Student: The target is a PIN domain protein from Actinomycetes, with this sequence: MTQLPLFDTSALLAFIYEEPGADHVEQHLSDGGMISAVNWSELGQKILHQNLGWANISQQLKAVGLIVQPVTEEDAEVAALLWEAGDGLSIADRLCLSMGQRLGVPIITADKAWAKFPGVTVIR

The starting binder is an antibody Fv: VH: QVQLVQSGAEVKKPGASVKVSCKAFGYTFTDHFIHWVRQAPGQGLEWVGWIFPLNGKTNYAQKFQGRVTMTRDTSISTAYMELSRLRSDDTAVYYCARPDDETYTNAIWGQGTMVTVSS VL: DIQMTQSPSSVSASVGDRVTIACRASESARLFLNWYQQRPGKAPQLLIYAHLRLASGVPSRFSGSGSGTDFTLTINSLQPEDFATYYCQQSFGNKKTFGGGTKLEIK

Predicted starting complex, target first:
């Protein structure tokens, strides 16, 4: 069974910057994977802020089989239902969780706060 | 058809500079990196650097830092590599290459430009 | 810059043989190792990208394996047209580095 996982921005940043858990991300990513368009934009923003390299890095991630997935109206509605005051989850986080639920795929993240959600693998 | 066409062979004396051109055809020039790779006679491939034509950003191998300059002119879809303070061990074929849309890896290569550095 | 050590520097083999070429990086190349074939007098041709993916039109007798610092190109059932020099290239991040090459001589 070769179900493609959904990565959040933190997992891919860990892979790119060789943070703790990078090898775990690499293991999953070698067979390909998915990222929401919102997390893709967030990843791009962080890499562009570092000046140089977004065009190169985005190309490399696509070469290993990362697929950018569109966010749907259903994703947005479920993300709204996930909102809780003070939980620290951004709209991008809730859309990622929402998309993973809709697609029925594992979610890979570096954020330990996500461990409470079903179907989430925390890499550190 | 997607194609990279390079300028003709050059003969230079030590201490001079050379500027090799790479004209792009059949695609949107600003969408893809241009890499430069050289190969001395009987030797292996050596990566020189890349330029991203949209914004002109470059990255050079450490060995060439300070001697190579990569530029582009987007109005004529052409990338350039200039190597200064030439020495005899700069004698090589210089290739330009760009990533392919399916692999995102250098799969499209120019024909090469022989640069000979001799007295 | 990452150093790439490629071995062997040359190999002689017969048609039908299995040939293995190794490439070692001084630092992790993660998944970003490519293999190129170069025939005499020609520009390099991409064989394998992202360490194990075959480029379009490349015969299935070619395969890549490895990750991190140790990578392998395998040619199963060697054919006469496989006479060429083979190069690995690490391409992680901004760093691009070729290995020294392996010349494959048939018979």
């Amino acid at each position: 069974m070769t179900q493609l996982p959904l990565f959040d921005t933190s997992a891919l940043l860990a892979f790119i910057y060789e943070e703790p858990g990078a090898d775990h991300v690499e293991q999953h990513l070698s067979d390909g994977g998915m990222i929401s368009a919102v997390n893709w934009s967030e990843l791009g923003q962080k890499i562009l802020h570092q000046n140089l390299g977004w065009a190169n890095i985005s190309q490399q991630l696509k070469a290993v089989g990362l697929i950018v997935q569109p966010v749907t109206e259903e994703d947005a509605e479920v993300a709204a239902l996930l909102w809780e005051a003070g939980d620290g989850l951004s709209i991008a986080d809730r859309l990622c969780l929402s998309m993973g639920q809709r697609l029925g795929v594992p979610i890979i993240t570096a954020d330990k706060a996500w461990a409470k959600f079903p179907g989430v693998t925390v890499i550190r | 058809q997607v194609q990279l066409v390079q300028s003709g062979a050059e003969v230079k004396k030590p201490g001079a500079s050379v500027k090799v051109s790479c004209k792009a055809f059949g695609y949107t020039f600003t969408d893809h990196f241009i890499h430069w790779v050289r190969q001395a006679p009987g030797q292996g491939l050596e990566w020189v650097g890349w330029i991203f034509p949209l914004n002109g950003k470059t990255n050079y191998a450490q060995k060439f830092q300070g001697r190579v300059t990569m530029t582009r002119d987007t109005s004529i879809s052409t990338a350039y590599m200039e190597l200064s303070r030439l020495r005899s061990d700069d004698t090589a074929v210089y290739y330009c290459a760009r990533p392919d849309d399916e692999t995102y890896t250098n799969a499209i290569w120019g024909q090469g430009t022989m640069v000979t550095v001799s007295s | 810059d990452i150093q790439m050590t490629q071995s062997p520097s040359s190999v002689s083999a017969s048609v039908g043989d299995r040939v293995t070429i190794a490439c070692r990086a001084s630092e992790s190349a993660r998944l970003f190792l490519n293999w190129y074939q170069q025939r005499p007098g020609k520009a390099p041709q991409l064989l394998i990208y992202a360490h194990l993916r075959l480029a379009s039109g490349v015969p299935s007798r070619f395969s890549g394996s490895g990750s991190g610092t140790d990578f392998t190109l395998t040619i199963n059932s060697l054919q006469p047209e496989d006479f060429a020099t083979y190069y690995c290239q690490q391409s992680f991040g901004n760093k691009k580095t070729f290995g020294g090459g392996t010349k494959l001589e048939i018979k």

Where does it sit?

Tutor: On a mostly helical surface, around target F15 to E18, E26 to G32 and G53 to G65. HC and LC denote the binder's heavy and light chains, each numbered sequentially. Every structure and binding effect here is computed, not measured.

Student: Judge the mutant with LC R30I and LC Y49M: does predicted binding drop?

Tutor: Yes, sharply. LC R30 forms salt bridges with target E18 and E26 and a hydrogen bond to the F15 backbone, while LC Y49 rests against target A63. The mutant cannot be placed reliably. Losing the charge is a plausible cause, but either swap could be responsible.

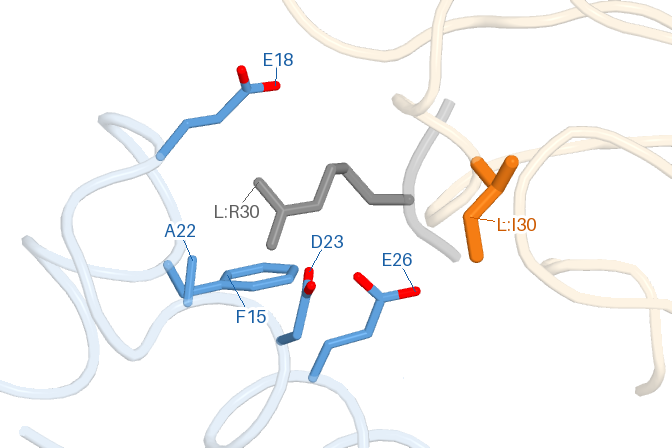
LC R30I overlaid on the earlier pose, with the old side chain gray, the new one orange, and target F15, E18 and E26 among the blue residues. In every panel, a dashed line is a polar contact in that particular model; the text goes by what most predictions agree on, which may be fewer bonds.

Student: True or false: HC Y104D binds less tightly than the current lead, still our starting design.

Tutor: True, it is predicted to bind less tightly. HC Y104 lies against target Q59, K62 and A63, and its backbone hydrogen-bonds to Q59. No dependable pose emerges with aspartate, which is probably too short and polar to cover that patch.

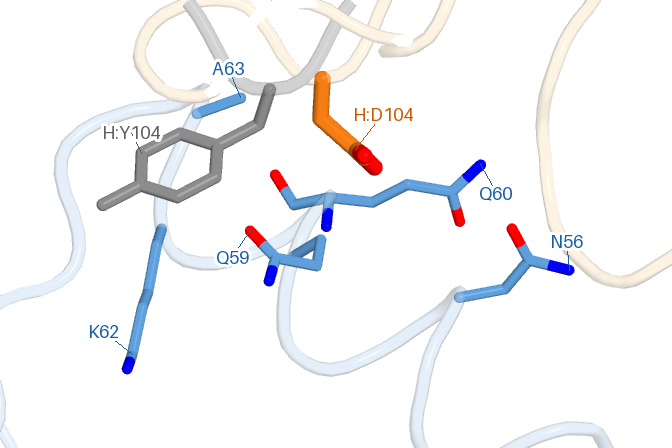
HC Y104D beside target Q59, K62 and A63.

Student: How should HC Y104L rank against the current lead?

Tutor: Far below it in predicted binding. The pose is again uncertain. Leucine is hydrophobic, so that property alone seems insufficient here; the target helix may prefer a broad, flat ring.

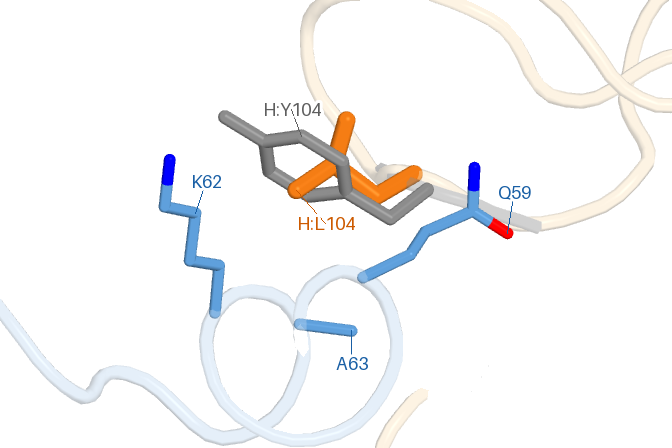
HC Y104L beside target Q59, K62 and A63.

Student: Consider HC Y104L with LC L31F. Does the pair raise, lower or preserve binding?

Tutor: It greatly lowers predicted binding. LC L31 nestles among target E26, L29, S30 and V64, and the mutant has no trustworthy pose to compare. Since HC Y104L alone does comparable harm, this says little about LC L31F.

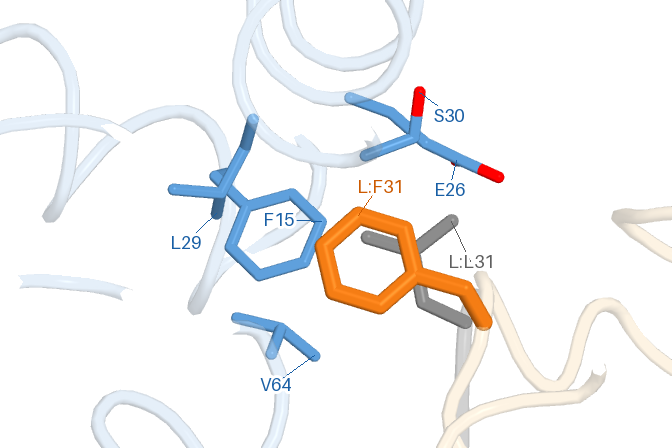
LC L31F overlaid on the earlier pose, near target E26, L29, S30 and V64.

Student: Judge HC F52E with LC R30K: does binding drop?

Tutor: No, it is predicted to climb, and this becomes the current lead. HC F52 leans on target A55, which the glutamate only grazes. LC K30 keeps the contact with target F15 and the E18 salt bridge, but gives up the E26 bridge and the backbone hydrogen bond. HC P99 also eases off target Q59. These losses do not explain the gain, and neither swap can be credited alone.

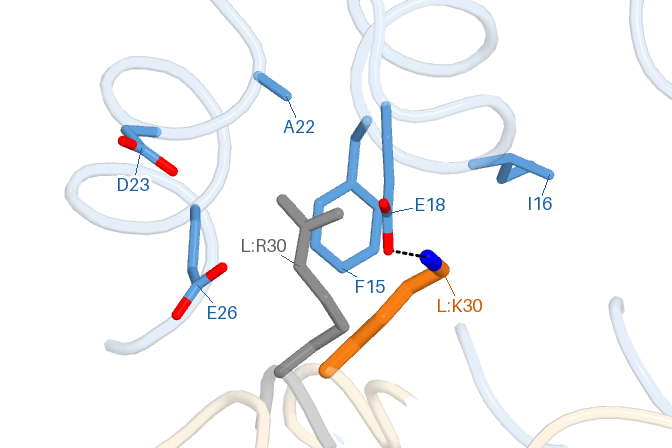
LC R30K near target F15, E18 and E26.

Student: True or false: adding HC F33Y weakens binding relative to this new lead.

Tutor: True, according to the prediction. Both rings touch target A55 and N56, so the contacts offer no explanation. Perhaps the added hydroxyl is costly to bury.

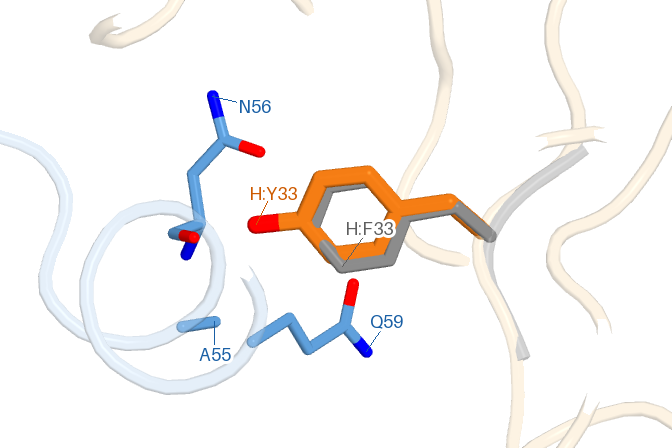
HC F33Y near target A55, N56 and Q59.

Student: Where does LC R53L rank against the current lead?

Tutor: Below it in modelled binding. Arginine donates a hydrogen bond to the backbone of target V64; leucine's side chain cannot, and merely brushes A63. LC F92 gains contact with target I16 and I57, but LC L31 loses target S30 and LC A50 loses target V64. The arginine may help seat this edge of the interface.

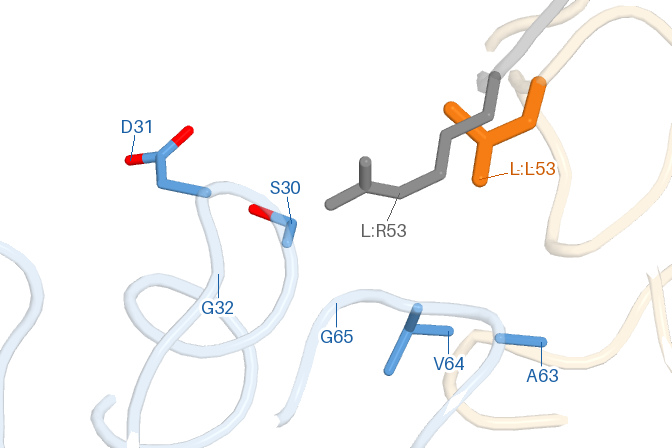
LC R53L near target S30, A63 and V64.

Student: Consider LC G93A. Does it raise, lower or preserve binding?

Tutor: It raises predicted binding, and the swap is kept. This residue's backbone hydrogen bond moves from target Q60 to N56. The LC F92 backbone also bonds to target N56, and LC H51 to target S30, although HC F33 loses its N56 contact. Alanine is less flexible than glycine and may steady the loop in a useful shape.

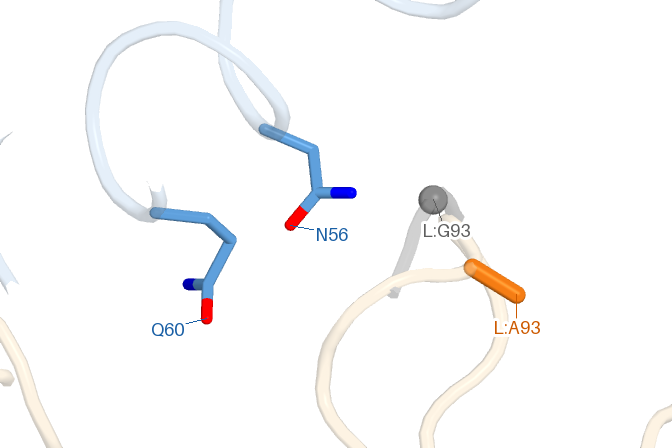
LC G93A beside target N56 and Q60.

Student: Judge the LC L52K mutant: does binding drop?

Tutor: No, predicted binding climbs a great deal, making this the current lead. Leucine hardly reaches target S30, whereas lysine hydrogen-bonds to it and forms a salt bridge with target D31. A long, positive side chain appears well matched to this polar, acidic spot.

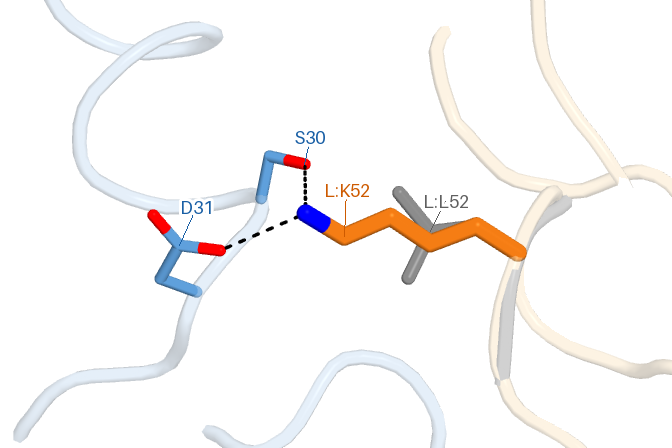
LC L52K beside target S30 and D31.

Student: True or false: LC A50W binds less tightly than the current lead.

Tutor: True, and the computed loss is large. The small methyl group of LC A50 sits against target V64. With tryptophan, no reliable arrangement emerges, which suggests there is no room for so large a ring.

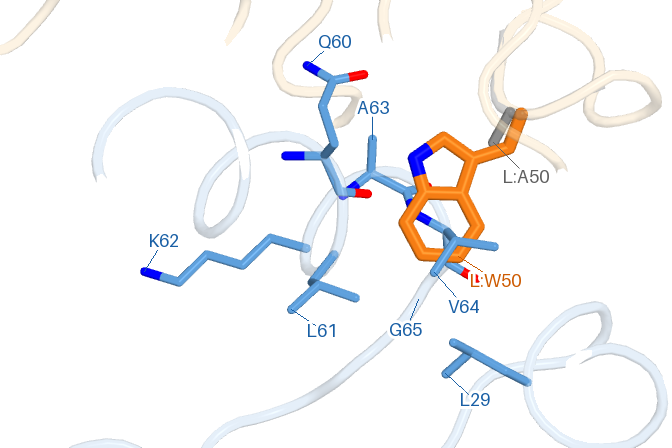
LC A50W overlaid on the earlier pose, near target L29, A63 and V64.

Student: How should HC P99I with LC L31F be ranked?

Tutor: Far below the current lead in predicted binding. HC P99 only skims target Q59, and isoleucine finds no lasting contact. LC L31 touches target F15, E26, L29, S30 and V64, of which phenylalanine keeps just F15 and E26. New hydrogen bonds form elsewhere, but HC Y104, LC F32 and LC Y49 lose contact with target K62, V64 and A63, respectively. The bulkier ring may unseat the binder, though the swaps cannot be judged separately.

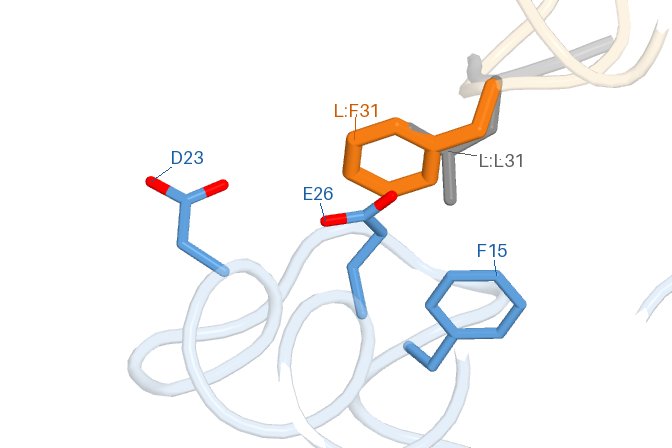
LC L31F near target F15, D23 and E26, with the old binder overlaid on the new pose.

Student: Consider HC Y104W. Does it raise, lower or preserve binding?

Tutor: It roughly preserves predicted binding, so the current lead keeps tyrosine. Tryptophan covers the same target residues, Q59, K62 and A63. Taken with the aspartate and leucine mutants, this suggests that an aromatic face is what matters.

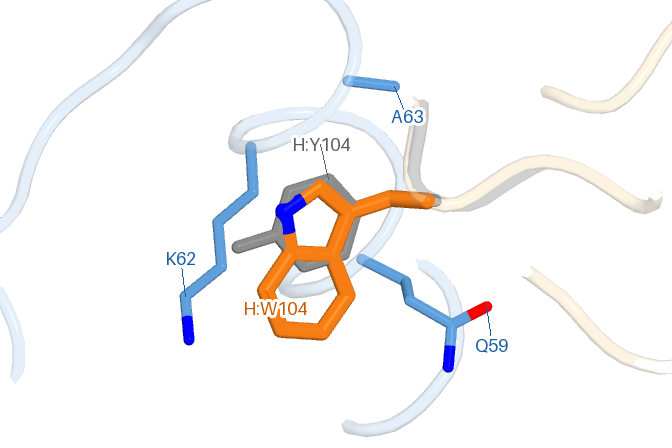
HC Y104W beside target Q59, K62 and A63.

Student: Judge LC K30H: does binding drop?

Tutor: Yes, it is predicted to drop. Histidine still touches target F15, I16 and E18, but the salt bridge to E18 disappears. Being shorter and mostly uncharged, it is probably a poorer partner for glutamate than lysine is.

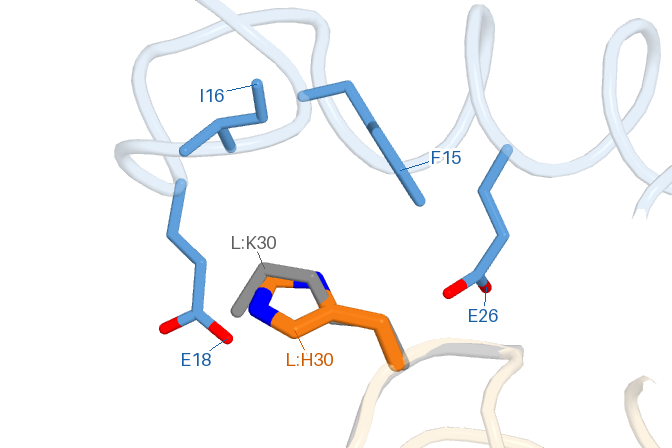
LC K30H near target F15, I16 and E18.

Student: True or false: LC L31G binds less tightly than the current lead.

Tutor: True, by a wide predicted margin. Glycine has no side chain to fill the space among target F15, E26, L29, S30 and V64, and the mutant's placement is uncertain. Leucine likely acts as a hydrophobic anchor.

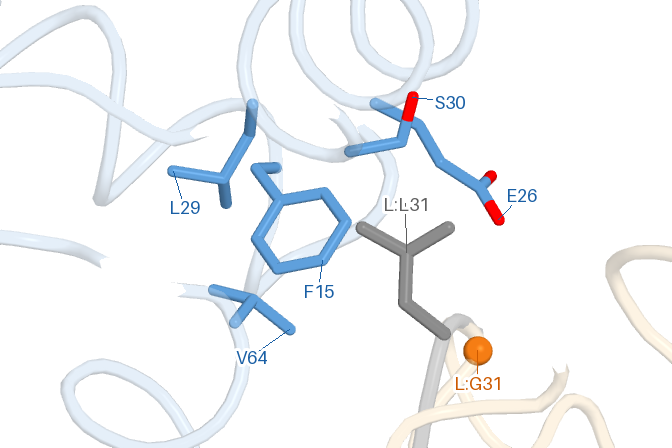
LC L31G near target F15, E26, L29, S30 and V64.

Student: Which design ranks best overall?

Tutor: The one carrying HC F52E, LC R30K, LC G93A and LC L52K, which is predicted to bind far better than the start. Its sequence is: VH: QVQLVQSGAEVKKPGASVKVSCKAFGYTFTDHFIHWVRQAPGQGLEWVGWIEPLNGKTNYAQKFQGRVTMTRDTSISTAYMELSRLRSDDTAVYYCARPDDETYTNAIWGQGTMVTVSS VL: DIQMTQSPSSVSASVGDRVTIACRASESAKLFLNWYQQRPGKAPQLLIYAHKRLASGVPSRFSGSGSGTDFTLTINSLQPEDFATYYCQQSFANKKTFGGGTKLEIK

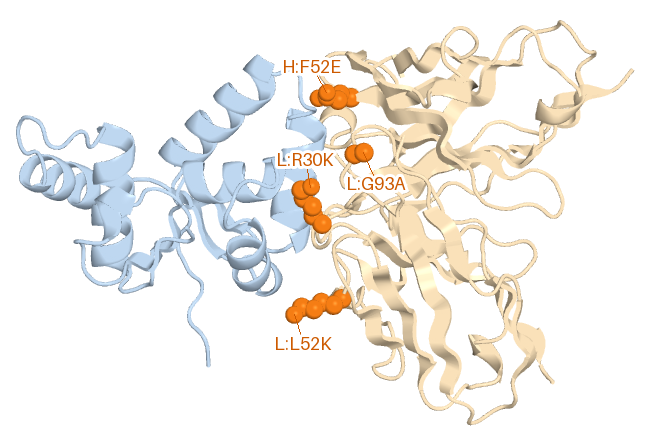
The whole final complex, with the target pale blue, the binder pale orange and the side chains that differ from the start as orange spheres.

Student: What does this target want from a binder?

Tutor: The predictions favor an interface carried mostly by the light chain, with a hydrophobic center and positive edges. LC L31 and F32 cover target F15 and V64, with a small residue at LC 50 alongside. LC K30 and K52 pair with target E18 and D31, and LC R53 bonds to the target V64 backbone. Alanine is preferred to glycine at LC 93, where the loop meets target N56. The heavy chain supplies tyrosine or tryptophan at HC 104, over target Q59, K62 and A63.

The predictions argue against removing those positive charges, putting aspartate or leucine at HC 104, adding a hydroxyl at HC 33, or crowding LC 50. At LC 31 they disfavor glycine and, less certainly, phenylalanine, which appears only alongside other swaps.